Y69 is the residue to look at first. It is a tyrosine on a helix of the target, a YHS domain protein from an Anaerolineales bacterium, and it offers both a broad aromatic ring and a polar hydroxyl. Around it lie the helix residues A70, E73, T102, F105, E108 and R113, and the loop residues K75, F77, Y95, V98 and G99. The site is therefore greasy in the middle, with charges scattered through it.

Target sequence: MSQLNLANNLAVHGYDVVAYFDNTPKVGDPVLSVEHGGAVYYFANADNKQRFEANPAQFVPAYGGWCAYAMSEGKQFDIDPRSFKIVNGRLHLFYDGVGGRTIDFWNESEVDRIKKAEAVWQNN

The binder is a nanobody, a single antibody domain that reaches its target mainly through three loops, CDR1, CDR2 and CDR3. Residues are numbered sequentially along each chain.

Starting binder, our first baseline: QVQLQESGGGLVQPGGSLRLSCAASGDVSSIFIMGWYRQSPGKQRELVATIFFPGRTKHVYSVKGRFTISRENAKNAWYLQMNSLKPEDTGVYYCHALLVRGRSSWGQGTQVTVSS

Here is the predicted structure of the unmutated complex.
Amino acid sequence: MSQLNLANNLAVHGYDVVAYFDNTPKVGDPVLSVEHGGAVYYFANADNKQRFEANPAQFVPAYGGWCAYAMSEGKQFDIDPRSFKIVNGRLHLFYDGVGGRTIDFWNESEVDRIKKAEAVWQNN
Amino acid sequence: QVQLQESGGGLVQPGGSLRLSCAASGDVSSIFIMGWYRQSPGKQRELVATIFFPGRTKHVYSVKGRFTISRENAKNAWYLQMNSLKPEDTGVYYCHALLVRGRSSWGQGTQVTVSS
Repeated sequence: MSQLNLANNLAVHGYDVVAYFDNTPKVGDPVLSVEHGGAVYYFANADNKQRFEANPAQFVPAYGGWCAYAMSEGKQFDIDPRSFKIVNGRLHLFYDGVGGRTIDFWNESEVDRIKKAEAVWQNN
Repeated sequence: QVQLQESGGGLVQPGGSLRLSCAASGDVSSIFIMGWYRQSPGKQRELVATIFFPGRTKHVYSVKGRFTISRENAKNAWYLQMNSLKPEDTGVYYCHALLVRGRSSWGQGTQVTVSS
């Protein structure tokens, strides 16, 4: 059973996981929330909440919401919710902070990184 | 928890070189990002270079080409090779570990003085 990246049960620092598929990260509203799979998700509007409720599996982040680059190296590390990429139809999130952006390292060898991250996540 | 100990500082002439070491003990496998920071007299501590597990590095512009951060996995040690040193590189140098799950640890620092 893999551990999710949550802060007080809240996923993705409160960002709307549906909004990423419209290519615009948006902060969700706490009054527009859904509990799914042990995590609380906030949504920026009622339409996004409804879309999530209809198919949560489509919108939950890959690798439990941990940094995809760090996951490919066997580590669980927090993310910046503005640093994202949709890979194979799934939301991927990345560390972006002092010292650098892991999305850049991911992009340099993405095919290999996907394989490694999937292997690590499946063996959790 | 992780404990960090810097060494290798000292007095050096402009144009000279120093190699700083950061030895880590404790839960070393939890380190995802190691950084070298420096603090010049009267200024705030500033980032110099970082290394992301297992070896990707970034350096700030003012030291790029002159300083190199590296890791020796077998010794749980990180290094800052400083070449072509300038007086403005003078300061206390600290290593800093960012750990999985958001914790961090600082070393106590090592003095680097570049003067003729």

At the start, the binder's F32 and F53 both meet the target's Y69, R56 forms a salt bridge with E108, and L98 rests against F77. Structures and outcomes alike are computed by a model that judges predicted interfaces; nothing here is measured.

## Step 1: F53→I/P54→K/R56→K/R101→I

Problem: Three swaps fall in CDR2 and one, R101→I, in CDR3. Is the interaction with the target likely to be reinforced by F53→I/P54→K/R56→K/R101→I?

Solution: No, it is predicted to be badly undermined, and the baseline stays. In the baseline, F53 packs against the target's E73 and K75 and its backbone hydrogen-bonds to Y69. P54 also rests on E73, R56 pairs with E108, and R101 hydrogen-bonds to Q3 and covers W66. With the swaps, the model finds no placement it trusts, so there are no new contacts to read. Isoleucine at 101 does give up a positive charge, which may hurt, but four swaps together leave the blame unassigned.

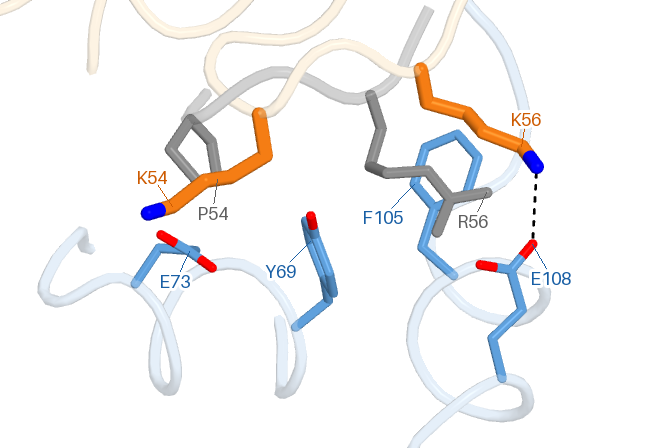
R56→K and P54→K near the target's Y69, E73, F105 and E108, with the old side chains gray, the new ones orange and the target blue. Only one of the repeated predictions is pictured each time, with dashes for its possible hydrogen bonds; a bond that most other predictions lack is treated as absent in the text.

## Step 2: T50→M/L99→M

Problem: T50 is in CDR2 and L99 in CDR3. Compared with the baseline, does the T50→M/L99→M version improve predicted binding to the target?

Solution: No, predicted binding declines sharply, and the baseline stays. T50 packs on the target's G99 and its side chain hydrogen-bonds to that residue's backbone, while L99 only grazes F77. The model again loses a trustworthy placement. Methionine is longer than threonine and cannot make the same polar contact, a plausible cause, though L99→M is not tested separately.

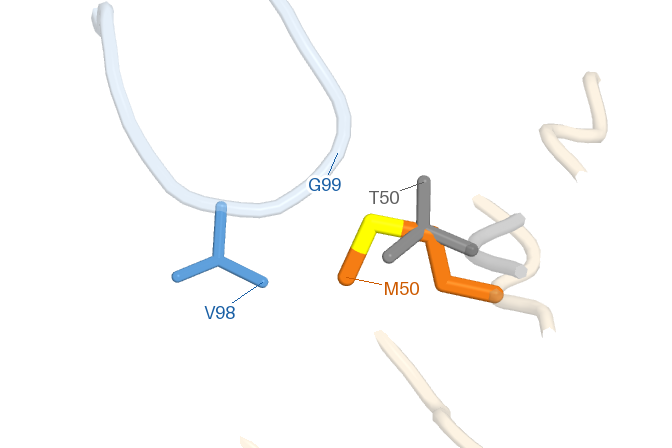
T50→M beside the target's V98 and G99.

## Step 3: F32→Y/L99→K

Problem: F32 sits in CDR1, L99 in CDR3. Answer with up, down or flat: how does F32→Y/L99→K affect predicted binding?

Solution: Down, by a wide margin; the baseline is unchanged. F32 starts out packed against the target's Y69, A70, K75, F77 and T102. Y32 keeps A70, K75 and F77 but loses Y69 and T102. K99 touches F77 as lightly as leucine did. Elsewhere, the backbone of F53 drops its hydrogen bond to Y69. Tyrosine's added hydroxyl may sit poorly in a greasy contact, but the lysine could share the fault.

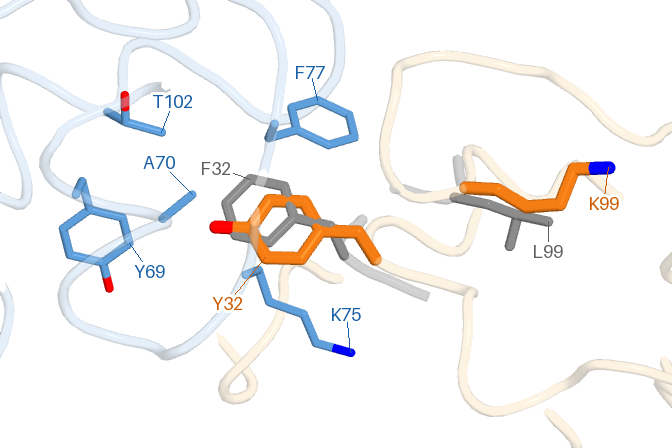
F32→Y and L99→K near the target's Y69, A70, K75, F77 and T102.

## Step 4: L98→A

Problem: L98 is in CDR3, and this time it changes alone. If L98→A were adopted, would it be worth keeping for binding purposes?

Solution: No, predicted binding falls steeply with it, so L98 stays. The leucine packs on the target's F77, and so does the alanine. The binder's F32 loses T102, while its Y37 gains the target's V98. Alanine is much smaller, so it probably covers less greasy surface even though it still meets the same residue.

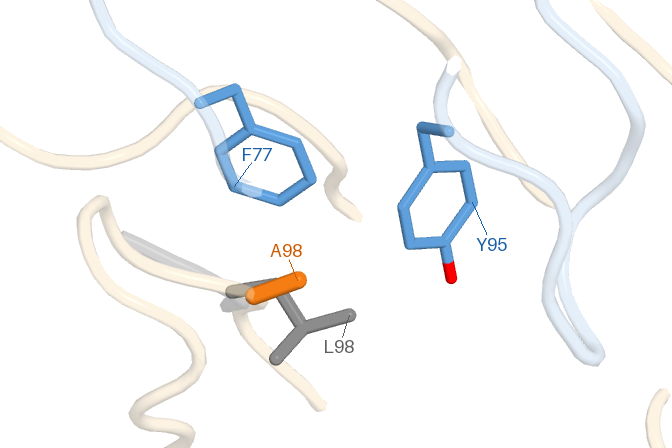
L98→A facing the target's F77 and Y95.

## Step 5: S30→N

Problem: S30, in CDR1, has no steady contact with the target. Is the interaction likely to be reinforced by S30→N?

Solution: No, it is likely undermined, and S30 stays. N30 makes no steady contact either. The changes appear in CDR2, where K58 stops packing on the target's F105 and R56 comes close to R113, which carries the same charge. Why a swap at a silent position should cost this much is not clear from the contacts.

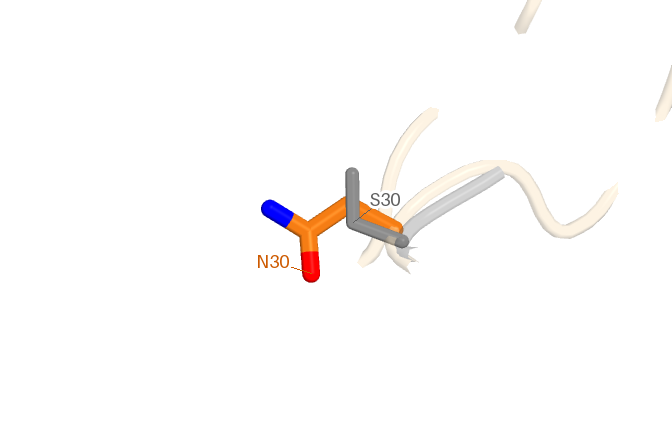
S30→N, with no target residue close enough to be drawn.

## Step 6: L99→Y/V100→N

Problem: These neighbors sit in CDR3. When comparing with the baseline, does the L99→Y/V100→N version have improved predicted binding?

Solution: Yes, predicted binding improves, and both swaps join the baseline. Y99 brushes the target's F77 just as L99 did. V100 packs on K75, whereas N100 leaves it and lightly touches Q76. A polar asparagine may suit polar Q76 better than valine suits charged K75, but the two swaps arrive together and neither can claim the credit.

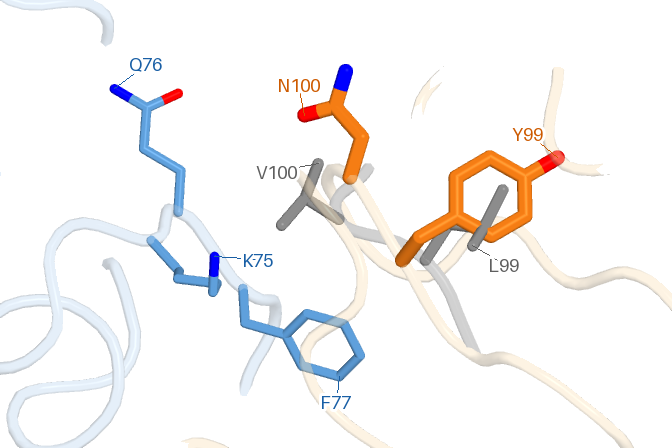
V100→N and L99→Y near the target's K75, Q76 and F77.

## Step 7: S29→Y/F32→Y/F53→V/P54→G

Problem: Two swaps are in CDR1 and two in CDR2. Up, down or flat: what does S29→Y/F32→Y/F53→V/P54→G do to predicted binding?

Solution: Down, and heavily; the step 6 design remains the baseline. Before the change, the backbone of S29 hydrogen-bonds to the target's K75, F32 covers Y69 and its neighbors, F53 meets Y69, E73 and K75, and P54 rests on E73. Afterward the model offers no placement worth trusting. Valine covers less surface than phenylalanine, which may matter at 53, but nothing here separates the four swaps.

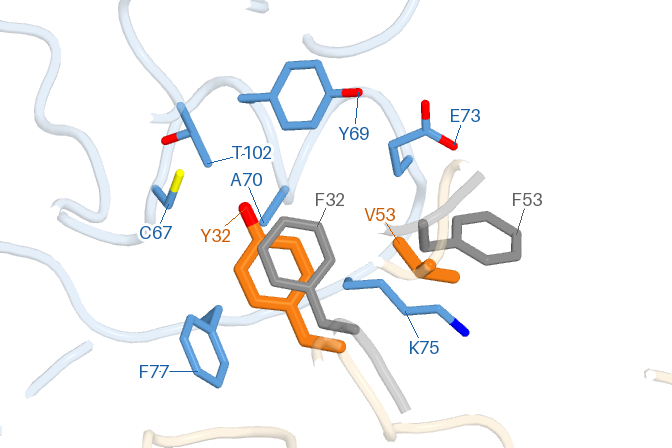
F32→Y and F53→V near the target's Y69, A70, E73, K75, F77 and T102.

## Step 8: R56→E/N100→D

Problem: R56 is in CDR2 and N100 in CDR3. If R56→E/N100→D were adopted, would it be worth keeping?

Solution: No, predicted binding declines with it, and both residues stay. R56 packs on the target's F105 and pairs with E108, though it lies near like-charged R113. E56 reverses this, pairing with R113 but crowding E108. D100 loses the light touch on Q76, I33 leaves F77, and L47 leaves the target's V98. Setting acid beside acid at E108 is a likely cost, though D100 may add its own.

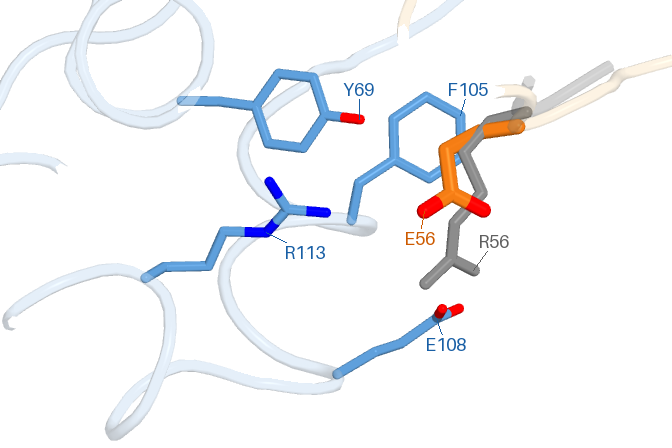
R56→E near the target's Y69, F105, E108 and R113.

## Step 9: L98→V

Problem: Here is L98 of CDR3 again, now with a milder change. Is the interaction with the target likely to be reinforced by L98→V?

Solution: No, it is predicted to be severely undermined, and L98 stays. Valine still packs on the target's F77, and no other contact is seen to change. Valine is one carbon shorter than leucine, so a small loss of greasy coverage is a reasonable guess, but the contacts themselves do not explain so large a drop.

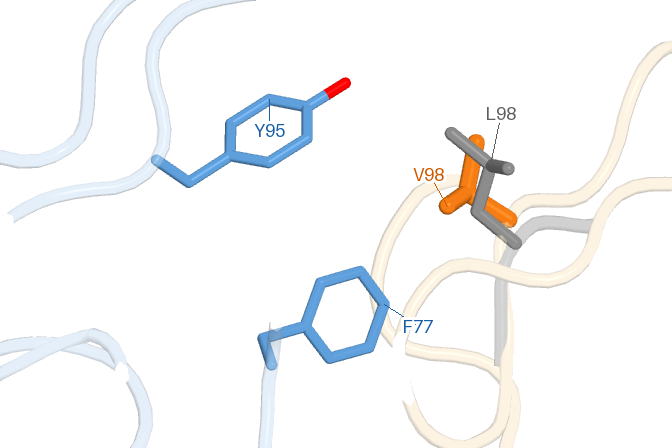
L98→V facing the target's F77 and Y95.

## Step 10: F53→S/R101→N

Problem: F53 is in CDR2 and R101 in CDR3. Does the F53→S/R101→N version improve predicted binding over the baseline?

Solution: No, predicted binding declines greatly, and the baseline holds. F53 packs on the target's E73 and K75, with its backbone bonded to Y69. R101 packs on W66 and hydrogen-bonds to Q3 and Q76. Once both are swapped, no reliable placement emerges. Serine is small and polar where phenylalanine is large and greasy, a probable loss, but the change at R101 may contribute too.

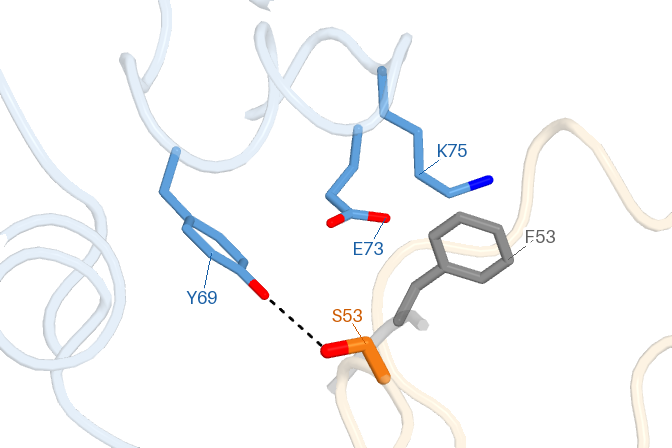
F53→S near the target's Y69, E73 and K75.

## Step 11: F32→W

Problem: F32 of CDR1 meets a larger aromatic, by itself. Up, down or flat: how does F32→W affect predicted binding?

Solution: Down, so F32 stays. Oddly, W32 keeps every contact F32 had and adds packing on the target's Y95 and a hydrogen bond to E73. The losses are in its neighbors: I33 leaves F77, T50 drops its hydrogen bond to the backbone of G99, and F52 leaves G100. Tryptophan's extra bulk may be displacing them.

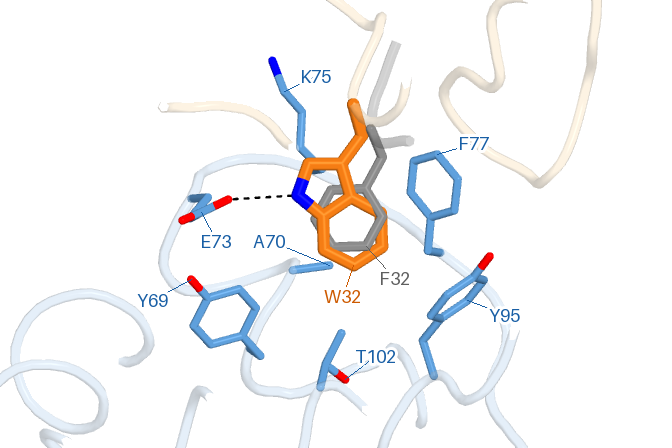
F32→W among the target's Y69, A70, E73, K75, F77, Y95 and T102.

## Step 12: F52→T

Problem: F52 of CDR2 packs on the target's Y95, G99, G100, T102 and F105. If F52→T were adopted, would it be worth keeping?

Solution: No, predicted binding declines with it, and F52 stays. T52 only grazes G99 and F105. T50 loses its hydrogen bond to the backbone of G99, and the backbone of F53 loses its bond to Y69, while P54 gains packing on Y69. Threonine is probably too small and polar to replace the greasy contact.

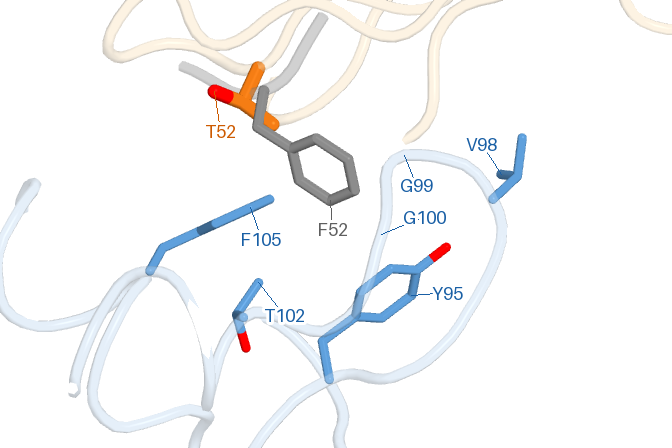
F52→T near the target's Y95, V98, G99, G100, T102 and F105.

## Step 13: S30→K/I31→M/F52→L/F53→H

Problem: Two swaps in CDR1 join two in CDR2. Is the interaction likely to be reinforced by S30→K/I31→M/F52→L/F53→H?

Solution: No, it is likely undermined, and none is kept. K30 and M31 brush the target's K75, as S30 and I31 did. L52 keeps G99 and F105 but gives up Y95, G100 and T102. H53 hydrogen-bonds to Y69 but no longer packs on E73 or K75. F32 gains E73, yet T50 loses its bond to the backbone of G99. Histidine is smaller and more polar than phenylalanine, a possible cost, but four swaps hide the source.

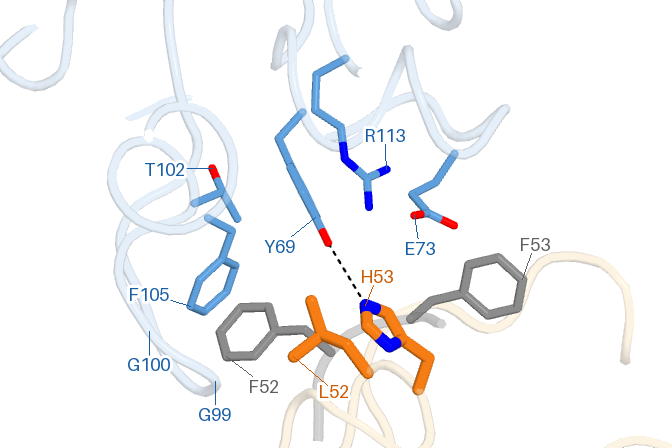
F52→L and F53→H near the target's Y69, E73, G99, G100, T102 and F105.

## Step 14: S29→D

Problem: S29, in CDR1, bonds to the target's K75 through its backbone. Does the S29→D version improve predicted binding over the baseline?

Solution: Yes, predicted binding improves, and D29 joins the baseline. The backbone bond to K75 remains. R101 gains a backbone bond to D78, while I33 loses F77. Placing a negative charge near a positive lysine is the likely benefit.

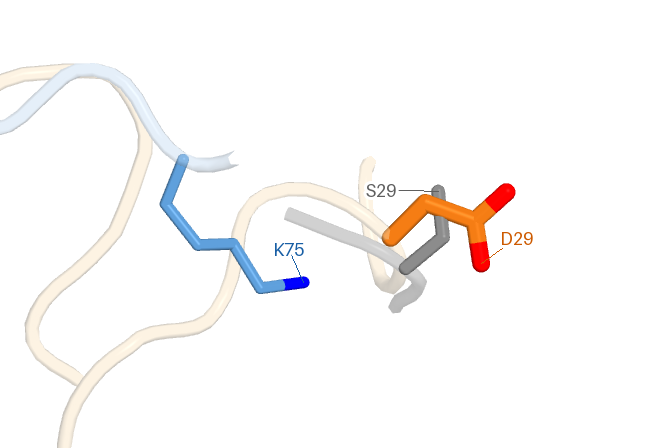
S29→D beside the target's K75.

## Step 15: I33→K/G102→T

Problem: I33 is in CDR1 and G102 in CDR3. Up, down or flat: where does I33→K/G102→T take predicted binding?

Solution: Flat, so the step 14 design remains the baseline. I33 packs on the target's Y95; K33 instead hydrogen-bonds to the backbone of V98. T102 packs on D78, where G102 only grazed F77. F32 and L98 both gain Y95, while R101 loses Q76. Gains and losses may roughly cancel.

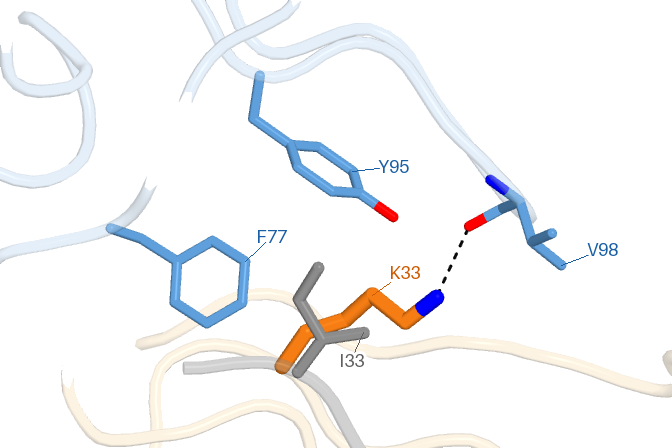
I33→K near the target's F77, Y95 and V98.

## Step 16: I33→L

Problem: The same CDR1 position now takes a close relative of isoleucine. If I33→L were adopted, would it be worth keeping?

Solution: No, predicted binding declines with it, and I33 stays. L33 moves from the target's Y95 to V98. F32 picks up Y95, but F52 loses G100 and K58 loses F105. Leucine and isoleucine are equally greasy and equal in size, so the cause is probably one of fit, which the contacts do not settle.

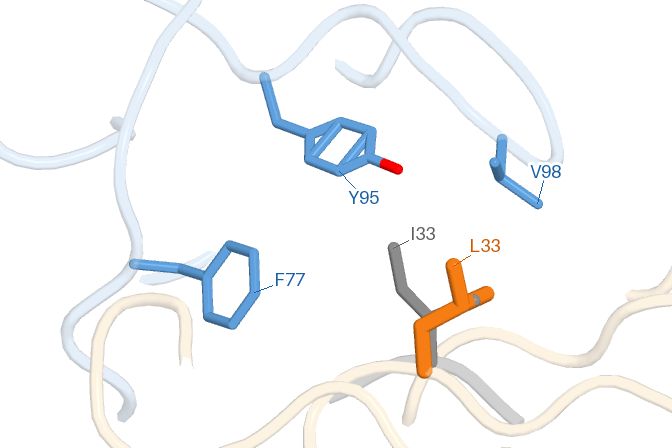
I33→L near the target's F77, Y95 and V98.

## Step 17: F52→L

Problem: F52→L appeared in step 13 among other swaps; now it stands alone in CDR2. Is the interaction with the target likely to be reinforced by it?

Solution: Yes, likely reinforced, and L52 joins the baseline. It keeps the target's G99 and F105 and gains Y69, while giving up Y95, G100 and T102. F32 now packs on Y95, and K58 leaves F105. Leucine stays greasy but takes less room, which may let F32 reach Y95.

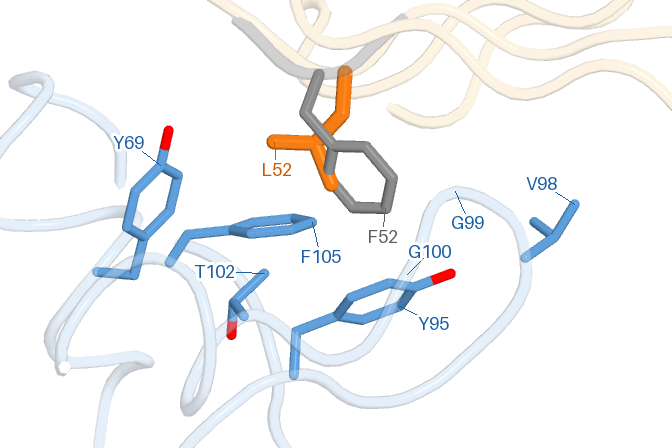
F52→L near the target's Y69, Y95, G99, G100, T102 and F105.

## Step 18: F32→I/I33→A/T50→A/P54→D

Problem: Two CDR1 swaps meet two from CDR2. Does the F32→I/I33→A/T50→A/P54→D version improve predicted binding over the baseline?

Solution: Yes, predicted binding improves, and all four are kept. The whole placement shifts. I32 keeps the target's F77 and Y95 but leaves Y69, A70, K75 and T102. A33 packs on V98, and A50 only grazes V98 and G99. D54 hydrogen-bonds to Y69 and still packs on E73. F53 now packs on Y69, and D29 forms a salt bridge with K75. Smaller side chains may allow the shift, but no single swap earns the credit.

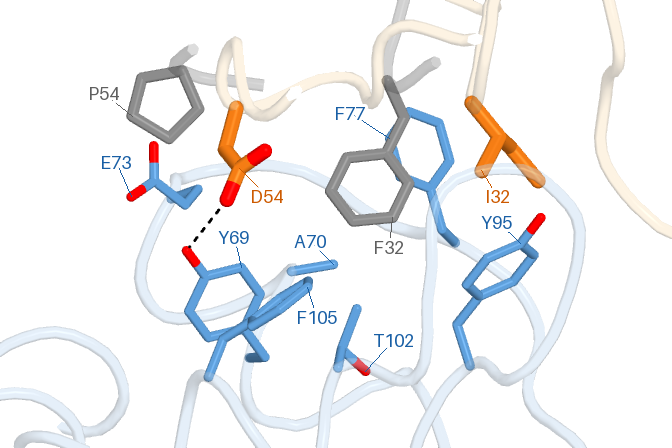
F32→I and P54→D near the target's Y69, A70, E73, F77, Y95 and T102.

## What this target wants

The step 18 design is the overall best, and it is predicted to bind far better than the start.

Final binder: QVQLQESGGGLVQPGGSLRLSCAASGDVDSIIAMGWYRQSPGKQRELVAAILFDGRTKHVYSVKGRFTISRENAKNAWYLQMNSLKPEDTGVYYCHALYNRGRSSWGQGTQVTVSS

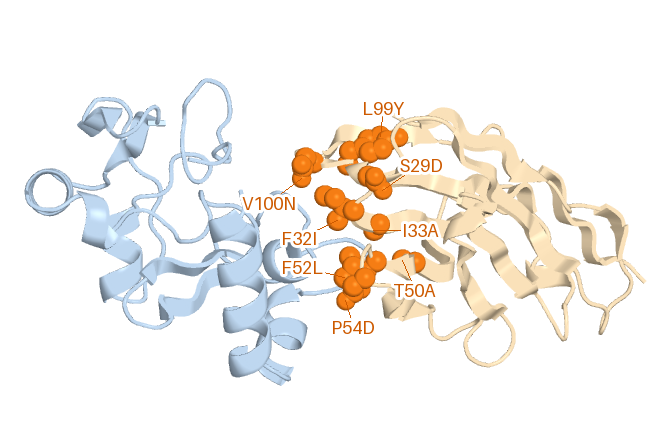
The whole final complex, target pale blue and binder pale orange, with side chains that differ from the start shown as orange spheres.

The predictions favor a greasy center ringed by well-placed charges. The clearest lessons come from swaps made alone. Keep leucine at 98, since alanine and valine both cost heavily. Use leucine at 52, which beats phenylalanine, while threonine falls short. Put an acid at 29, facing the target's K75. Leave S30 alone, even though it touches little.

Other lessons rest on combined swaps and deserve more caution. F53 looks worth keeping as a large aromatic against the target's Y69, because isoleucine, valine, serine and histidine all appear in losing groups. Arginine suits 56, where it pairs with E108; lysine and glutamate there both belong to losing groups. Arginine at 101 also looks valuable, and in the final model it forms a salt bridge with D78. Tyrosine at 99 and asparagine at 100 win together.

At 32, avoid tryptophan and be wary of tyrosine; isoleucine succeeds, but only in company. At 33, leucine hurts, while alanine belongs to the last winning group, as do alanine at 50 and aspartate at 54. Above all, avoid trimming the greasy contacts at 98 and 52 down to small side chains, and avoid placing an acid against the target's E108.